Side-chain substitutions in a minibinder against ribonuclease P protein

The target is the ribonuclease P protein component from a Patescibacteria bacterium.

Target sequence: MLPQENRLRQDRDFKRVHRQGRFAGFGFLSLKKVPNQLPDSRLAFLVGLKVSKKAVLRNQVKRRLREATRKHLRELKSGFDVVVFVRPEIAEKSYQDIEECLMRLFAKAQLIKSNNGEKSENY

Starting binder sequence: DEVEKLLKEALEAAEKANDEEYKKLVENFRKNPKKPPFDVDGGDEDGGGSVRIQAYALLMYYEIFKNQ

This is the structural model for those sequences.
Amino acid sequence: MLPQENRLRQDRDFKRVHRQGRFAGFGFLSLKKVPNQLPDSRLAFLVGLKVSKKAVLRNQVKRRLREATRKHLRELKSGFDVVVFVRPEIAEKSYQDIEECLMRLFAKAQLIKSNNGEKSENY
Amino acid sequence: DEVEKLLKEALEAAEKANDEEYKKLVENFRKNPKKPPFDVDGGDEDGGGSVRIQAYALLMYYEIFKNQ
């Protein structure tokens, strides 16, 4: 589970991400992000019923996304509210596939700290 | 109230785009809010989040996936 300060939970914050957020997509993941003026970035993961009708499988997807994010939390820029969406095909992906896709998405969305080395060039 | 206004906005978008699948998703949620279309993992247990969060999720889902 992500630390409390990194969790996006409030109705008004989801409204702001919807209204003002900027889109990025990579593979089977997409996100919207918006600056939040806080010392920490906050994230939510939205896993739709199309991924699986089985709650146990959807919970597994959520855990994998949380763990991949938590593992790389120090590499992420602060100051953004982020909502992540998943395509149904994520149900067929391994943890490694999810982790790689998520980090590539974060890089494309310019959410990776520049001090952590080079990044892929153009987006 | 605010939730109903948001869901009407989502339905209007679905009608304008003639998006049958998205329209069904929104209508199913309106009929039974206790079975939300998304698990939301940034807040509380149960995975559903508030009804307002689900409405915003539906609107954002449309924006993201209609533009594939």

All structures and binding effects here are computed, and only experiments could confirm them.

Introducing p.Asp39Tyr, p.Gly47Tyr and p.Tyr56Lys into the starting binder sharply decreases its predicted affinity. No reliable complex emerges. In the parent, loop residue Asp39 forms a salt bridge with the target's Arg58, while Tyr56, in helix 3, lies against the target's Phe14, Lys15 and His18. Losing that charge pair and placing a lysine near Lys15 could both be costly. The variant is dropped.

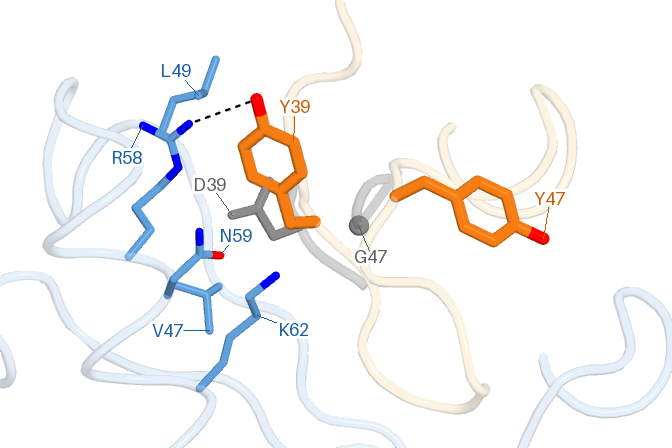
The p.Asp39Tyr and p.Gly47Tyr sites near target Val47, Arg58 and Lys62, with old side chains gray, new ones orange and target residues blue. Throughout, dashed lines are the polar contacts of just the one model drawn; some don't hold up in repeat predictions, and the text doesn't count them.

Combining p.Val3Asp, p.Ile53Thr, p.Ile64Phe and p.Phe65Tyr destabilizes the modelled complex. In helix 3, Thr53 hydrogen-bonds to the target's Asp11, but the binder's Arg52 loses its salt bridge to that residue. Phe64 trades target Lys32 for Ser30 and Arg87, and Tyr65 bonds to the backbone of target Val86. The new hydrogen bonds apparently fail to repay the disturbance, and the parent stays.

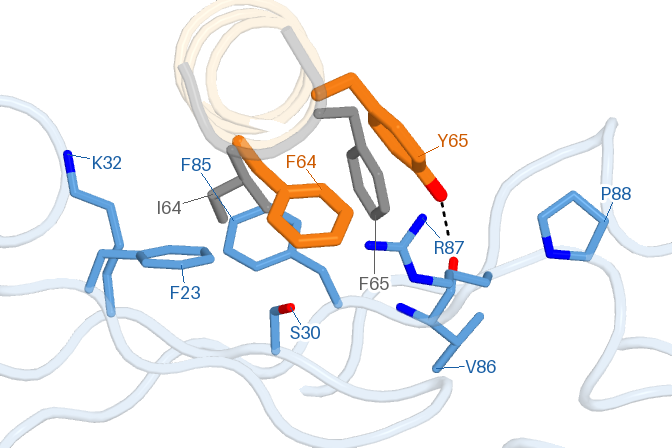
Substitutions p.Ile64Phe and p.Phe65Tyr near target Phe23, Phe85, Val86 and Arg87.

Predicted affinity after p.Gly47Tyr and p.Tyr61Trp is essentially unchanged. Tyr47 finds no lasting partner. Trp61, in helix 3, keeps the contact with target Phe85 but gives up the hydrogen bond to target Lys50, suggesting that this bond is dispensable. Neither substitution is kept.

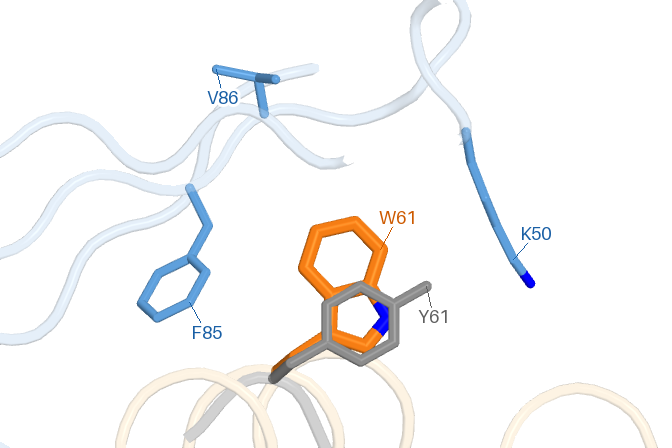
Substitution p.Tyr61Trp near target Lys50 and Phe85.

Checked in silico, p.Val40Ile, p.Asp41Ala and p.Arg52Ala together look like a wash. Ile40 retains target Leu46 but loses Phe14, and the alanines remove salt bridges to target Arg66 and Asp11. Ala41 preserves the backbone hydrogen bond to target Phe45. Exposed salt bridges compete with water, which may explain the tolerance. The parent is retained.

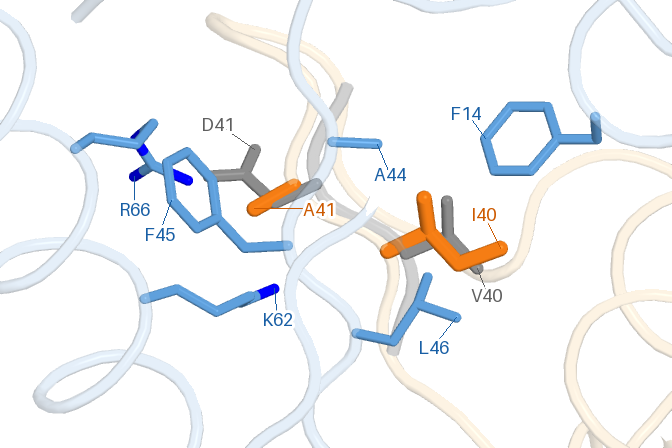
Substitutions p.Asp41Ala and p.Val40Ile near target Phe45, Leu46 and Arg66.

The p.Glu9Arg, p.Tyr56Arg and p.Ala57Arg changes seem to hurt predicted binding badly, leaving no dependable docking arrangement. The binder's Ala57 sits at the edge of target Leu46 and Phe85, where a long, charged side chain probably fits poorly. Three added arginines may also be repelled by this largely basic surface. All are discarded.

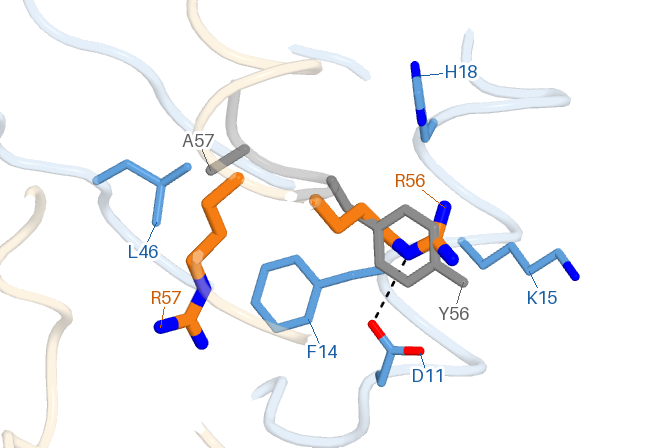
The p.Tyr56Arg and p.Ala57Arg sites near target Phe14, Lys15, His18 and Leu46.

For p.Glu9Pro, p.Tyr56Met and p.Glu63Gln, the computed binding verdict is unfavorable. Met56 reaches target Asp11, Phe14 and Lys15 but misses His18, and Gln63 reduces a salt bridge with target Lys32 to a hydrogen bond. Proline may also distort helix 1. The causes cannot be separated, and the parent stands.

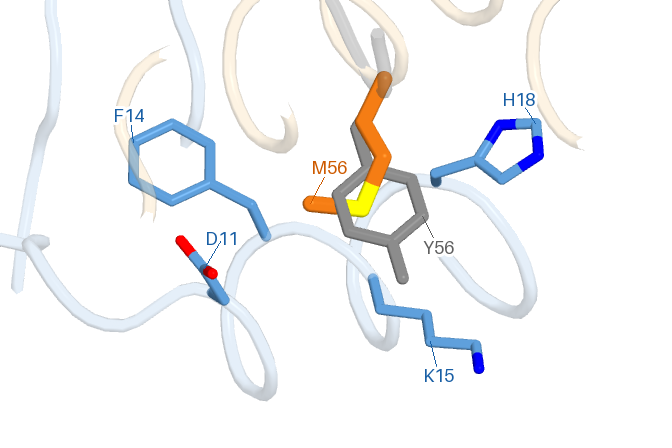
Substitution p.Tyr56Met near target Phe14, Lys15 and His18.

Introducing p.Ala13Ile and p.Gly43Asp leaves predicted affinity about where it was. Ile13, in helix 1, stays off the interface. Asp43 gives the binder's loop a salt bridge to target Arg9, yet this brings no net benefit, and the pair is set aside.

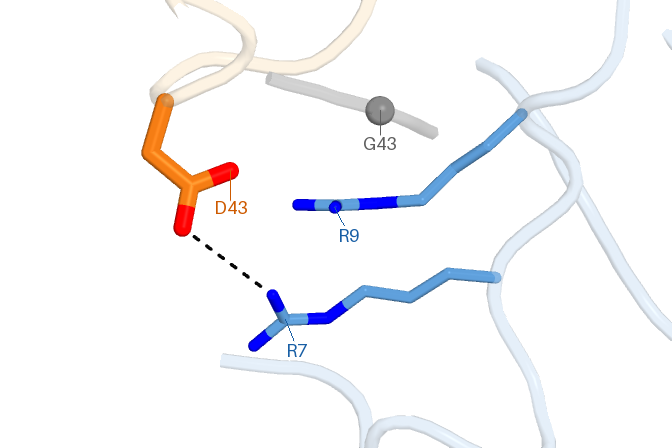
Substitution p.Gly43Asp near target Arg7 and Arg9, with the old binder overlaid on the new pose.

Together, p.Val40Phe, p.Gly49Lys and p.Ala55Leu are predicted to stabilize the complex. Phe40 meets target Phe14 and Leu46, as valine did, but offers a larger nonpolar surface. Lys49 and Leu55 make no persistent target contacts, although replacing glycine could steady helix 3. Either effect might contribute. This variant becomes the parent.

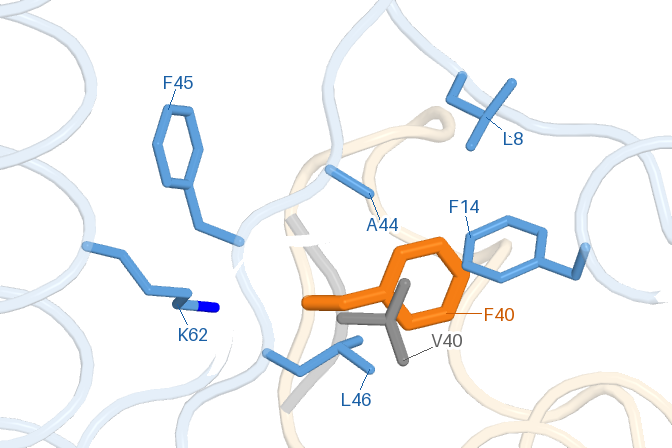
Substitution p.Val40Phe near target Phe14 and Leu46.

Modelled affinity after p.Lys5Glu, p.Gly43Pro and p.Tyr62Phe is much the same. None of the new side chains holds a target contact, though the binder's Asp41 regains its backbone hydrogen bond to target Phe45. The substitutions are not carried forward.

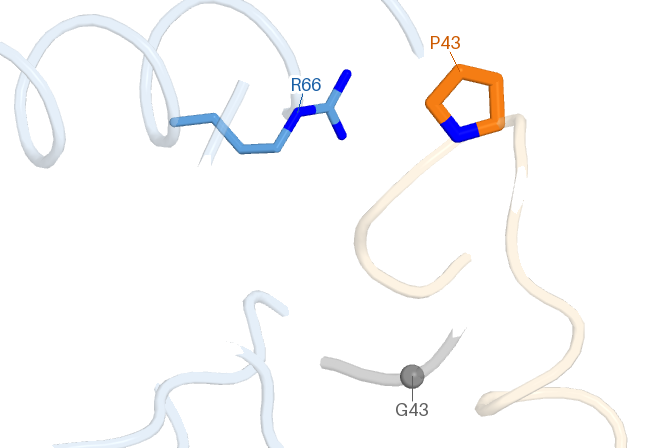
Substitution p.Gly43Pro near target Arg66, with the old binder overlaid on the new pose.

In silico, p.Gly43Met, p.Ile53Val, p.Tyr56Thr and p.Leu59Arg look like a major downgrade. Met43 engages target Arg9 and Val53 keeps isoleucine's partners, but Thr56 loses target Lys15 and Arg59 only grazes target His18. The binder's Glu2 and Glu9 also lose salt bridges to target Lys15 and Arg19. Thinner coverage of the target helix carrying these last residues is a plausible cause. The parent remains.

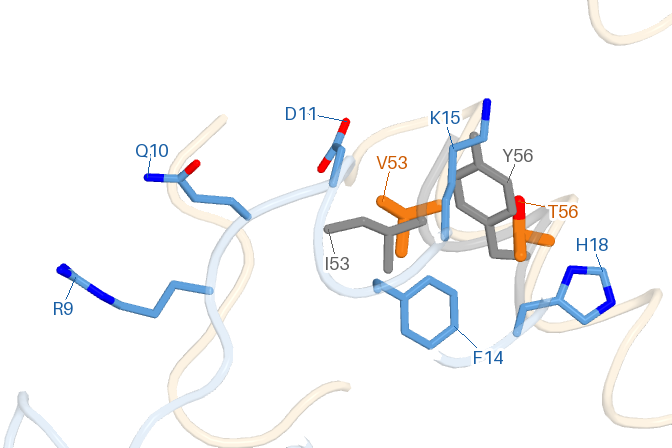
Substitutions p.Tyr56Thr and p.Ile53Val near target Asp11, Phe14, Lys15 and His18.

The p.Leu11Glu, p.Gly43Pro, p.Ser50Arg and p.Tyr62Phe changes seem to help predicted binding. Pro43 now rests against target Arg9, while Arg50 forfeits serine's hydrogen bond to target Asp11. The binder's Lys49 and Ile53 gain contacts with target Asp11 and Gln10, respectively, suggesting a subtle reseating of helix 3. Because Pro43 and Phe62 gave no gain in their earlier combination, context appears to matter. All four enter the parent.

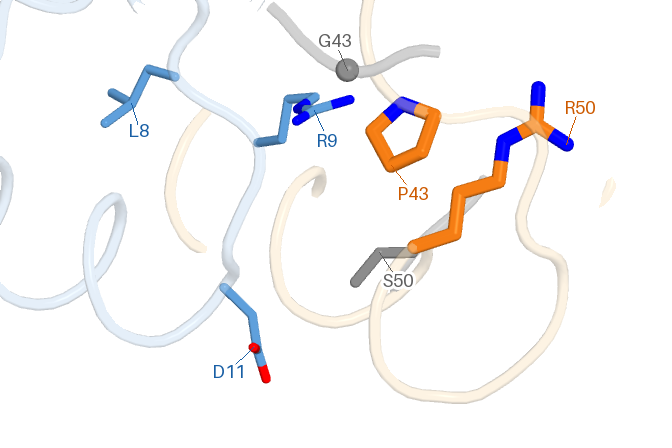
Substitutions p.Gly43Pro and p.Ser50Arg near target Arg9 and Asp11.

For p.Tyr56Glu, p.Tyr61Leu and p.Gln68Glu, the predicted verdict is strongly unfavorable. Glu56 hydrogen-bonds to target His18 and pairs with Arg19, Glu68 pairs with target Arg87, and Leu61 still touches target Phe85. These added charge pairs probably cannot replace the broad surfaces of two aromatic rings. The variant is rejected.

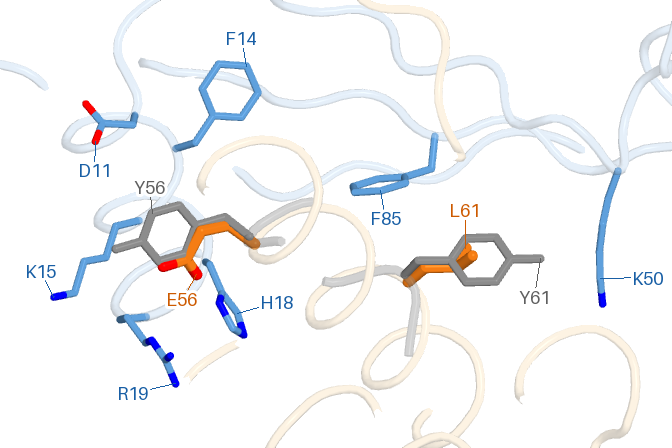
Substitutions p.Tyr56Glu and p.Tyr61Leu near target His18, Arg19 and Phe85.

Introducing p.Phe38Leu and p.Ile53Val greatly lowers computed affinity. In the parent's loop, Phe38 covers target Leu46, Gly48 and Phe85, whereas leucine merely brushes Val47 and Gly48. Val53 no longer reaches target Gln10. Both substitutions shrink nonpolar side chains and likely leave the interface underfilled, despite new contacts from the binder's Asp19 and Tyr22 to target Lys50. Neither is adopted.

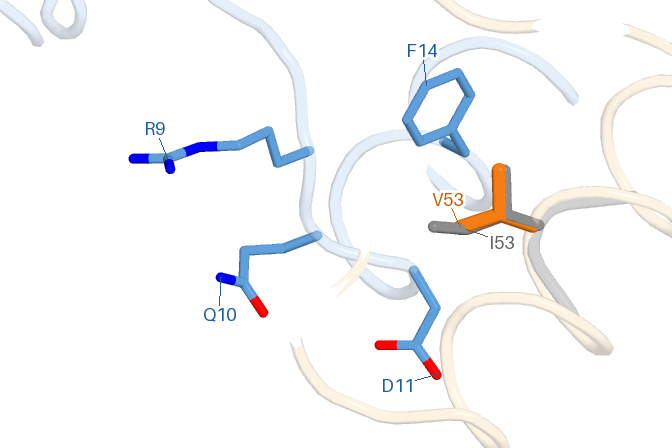
Substitution p.Ile53Val near target Gln10, Asp11 and Phe14.

The combination of p.Phe38Leu, p.Arg52Tyr, p.Tyr56Asp and p.Gln68Glu severely destabilizes the predicted complex. No trustworthy pose remains to inspect. The binder surrenders two interface rings and its salt bridge to target Asp11, and Asp56 may place a like charge near that aspartate. The parent is kept.

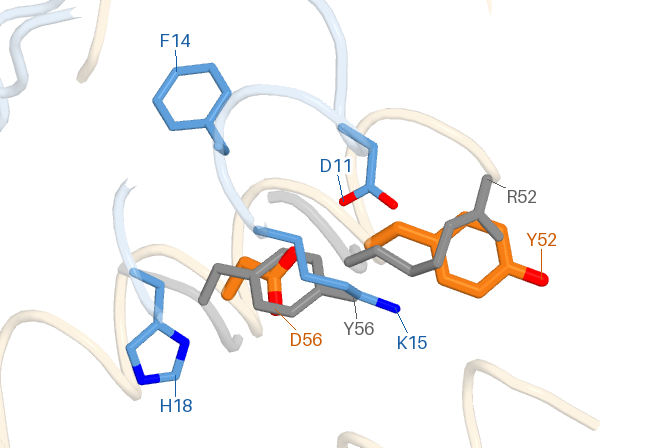
The p.Tyr56Asp and p.Arg52Tyr sites near target Asp11, Phe14 and His18.

Expected affinity after p.Glu21Trp and p.Asp39Gly is reduced. Trp21, in helix 2, touches target Lys50 but cannot form glutamate's salt bridge. Gly39 keeps the backbone hydrogen bond to target Val47 while losing the side-chain contacts with Arg58 and Lys62. At least one of these acids probably matters, and the parent retains both.

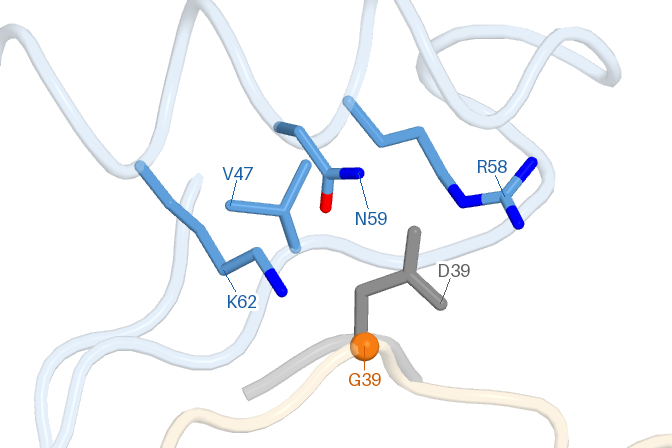
Substitution p.Asp39Gly near target Val47, Arg58 and Lys62.

Checked computationally, p.Glu9Leu with p.Ile53Thr looks like a downgrade. Leu9 abandons the salt bridge to target Arg19, Thr53 loses target Gln10, and the binder's Phe38 slips off target Phe85. A smaller, more polar residue at position 53 may seat less well against target Phe14, though the lost charge pair could contribute too. The parent stays.

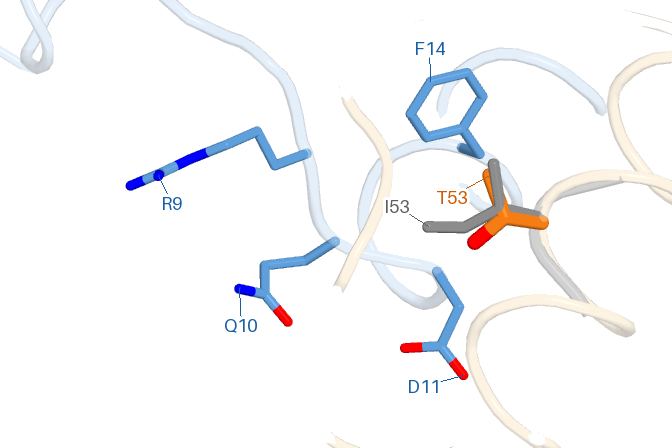
Substitution p.Ile53Thr near target Gln10, Asp11 and Phe14.

The p.Ala13Ile and p.Val51Ala changes seem to help modelled binding. Neither position maintains a target contact, and the binder's Ile64 loses touch with target Ser30, so contacts do not explain the gain. Better internal packing or alanine's greater helix propensity may be involved. This variant becomes the parent.

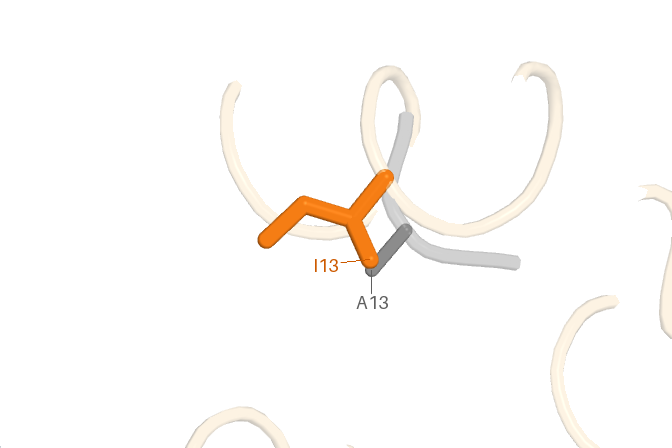
Substitution p.Ala13Ile, with no target residue close enough to draw.

For p.Pro36Trp and p.Leu59Asn, the computed verdict is heavily unfavorable. Trp36 skims target Leu49 just as proline did, and Asn59 still meets target His18, so the contacts reveal little. Removing proline may loosen the loop, while asparagine is more polar than leucine and less suited to a helix. Both are discarded.

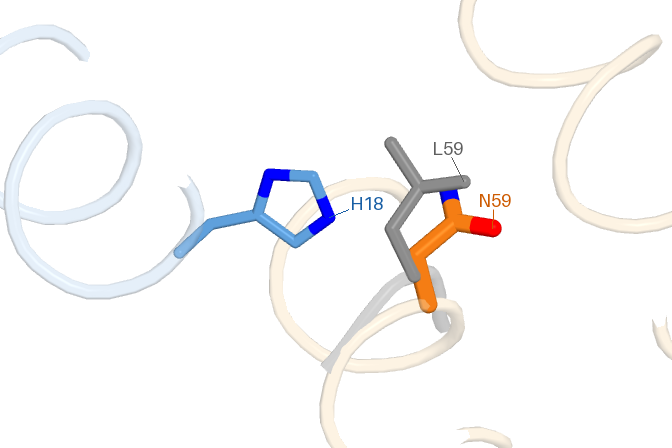
Substitution p.Leu59Asn beside target His18.

The best design overall is therefore the last parent, predicted to bind far better than the start, with a confidently modelled interface. It carries p.Leu11Glu, p.Ala13Ile, p.Val40Phe, p.Gly43Pro, p.Gly49Lys, p.Ser50Arg, p.Val51Ala, p.Ala55Leu and p.Tyr62Phe.

Final binder sequence: DEVEKLLKEAEEIAEKANDEEYKKLVENFRKNPKKPPFDFDGPDEDGGKRARIQLYALLMYFEIFKNQ

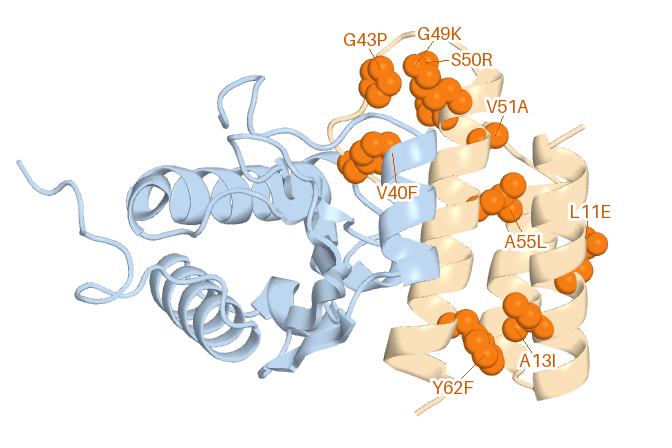
The final complex, with the target pale blue, the binder pale orange and side chains that differ from the start as orange spheres.

The predictions favor a binder that grips this target with a loop and a helix. In the loop, Pro37 and Asp39 make backbone hydrogen bonds to target Leu49 and Val47, while aromatic side chains at 38 and 40 cover target Leu46 and, between them, Phe14 and Phe85. Along helix 3, the favored residues are Ile53 and Tyr56 against target Phe14, and Leu59 against target His18. Nonpolar Met60, Ile64 and Phe65, with small Ala57, surround target Phe85.

Around this core, the models favor acids at binder positions 9, 21, 39 and 63, facing target Arg19, Lys50, Arg58 and Lys32. The salt bridges from binder positions 41 and 52 appear more expendable. Since every step changes several residues, these preferences are inferences. The predictions argue against shrinking the side chains at 38 and 53, replacing the ring at 56, making 57 or 59 polar or charged, and trading nonpolar contact for extra salt bridges.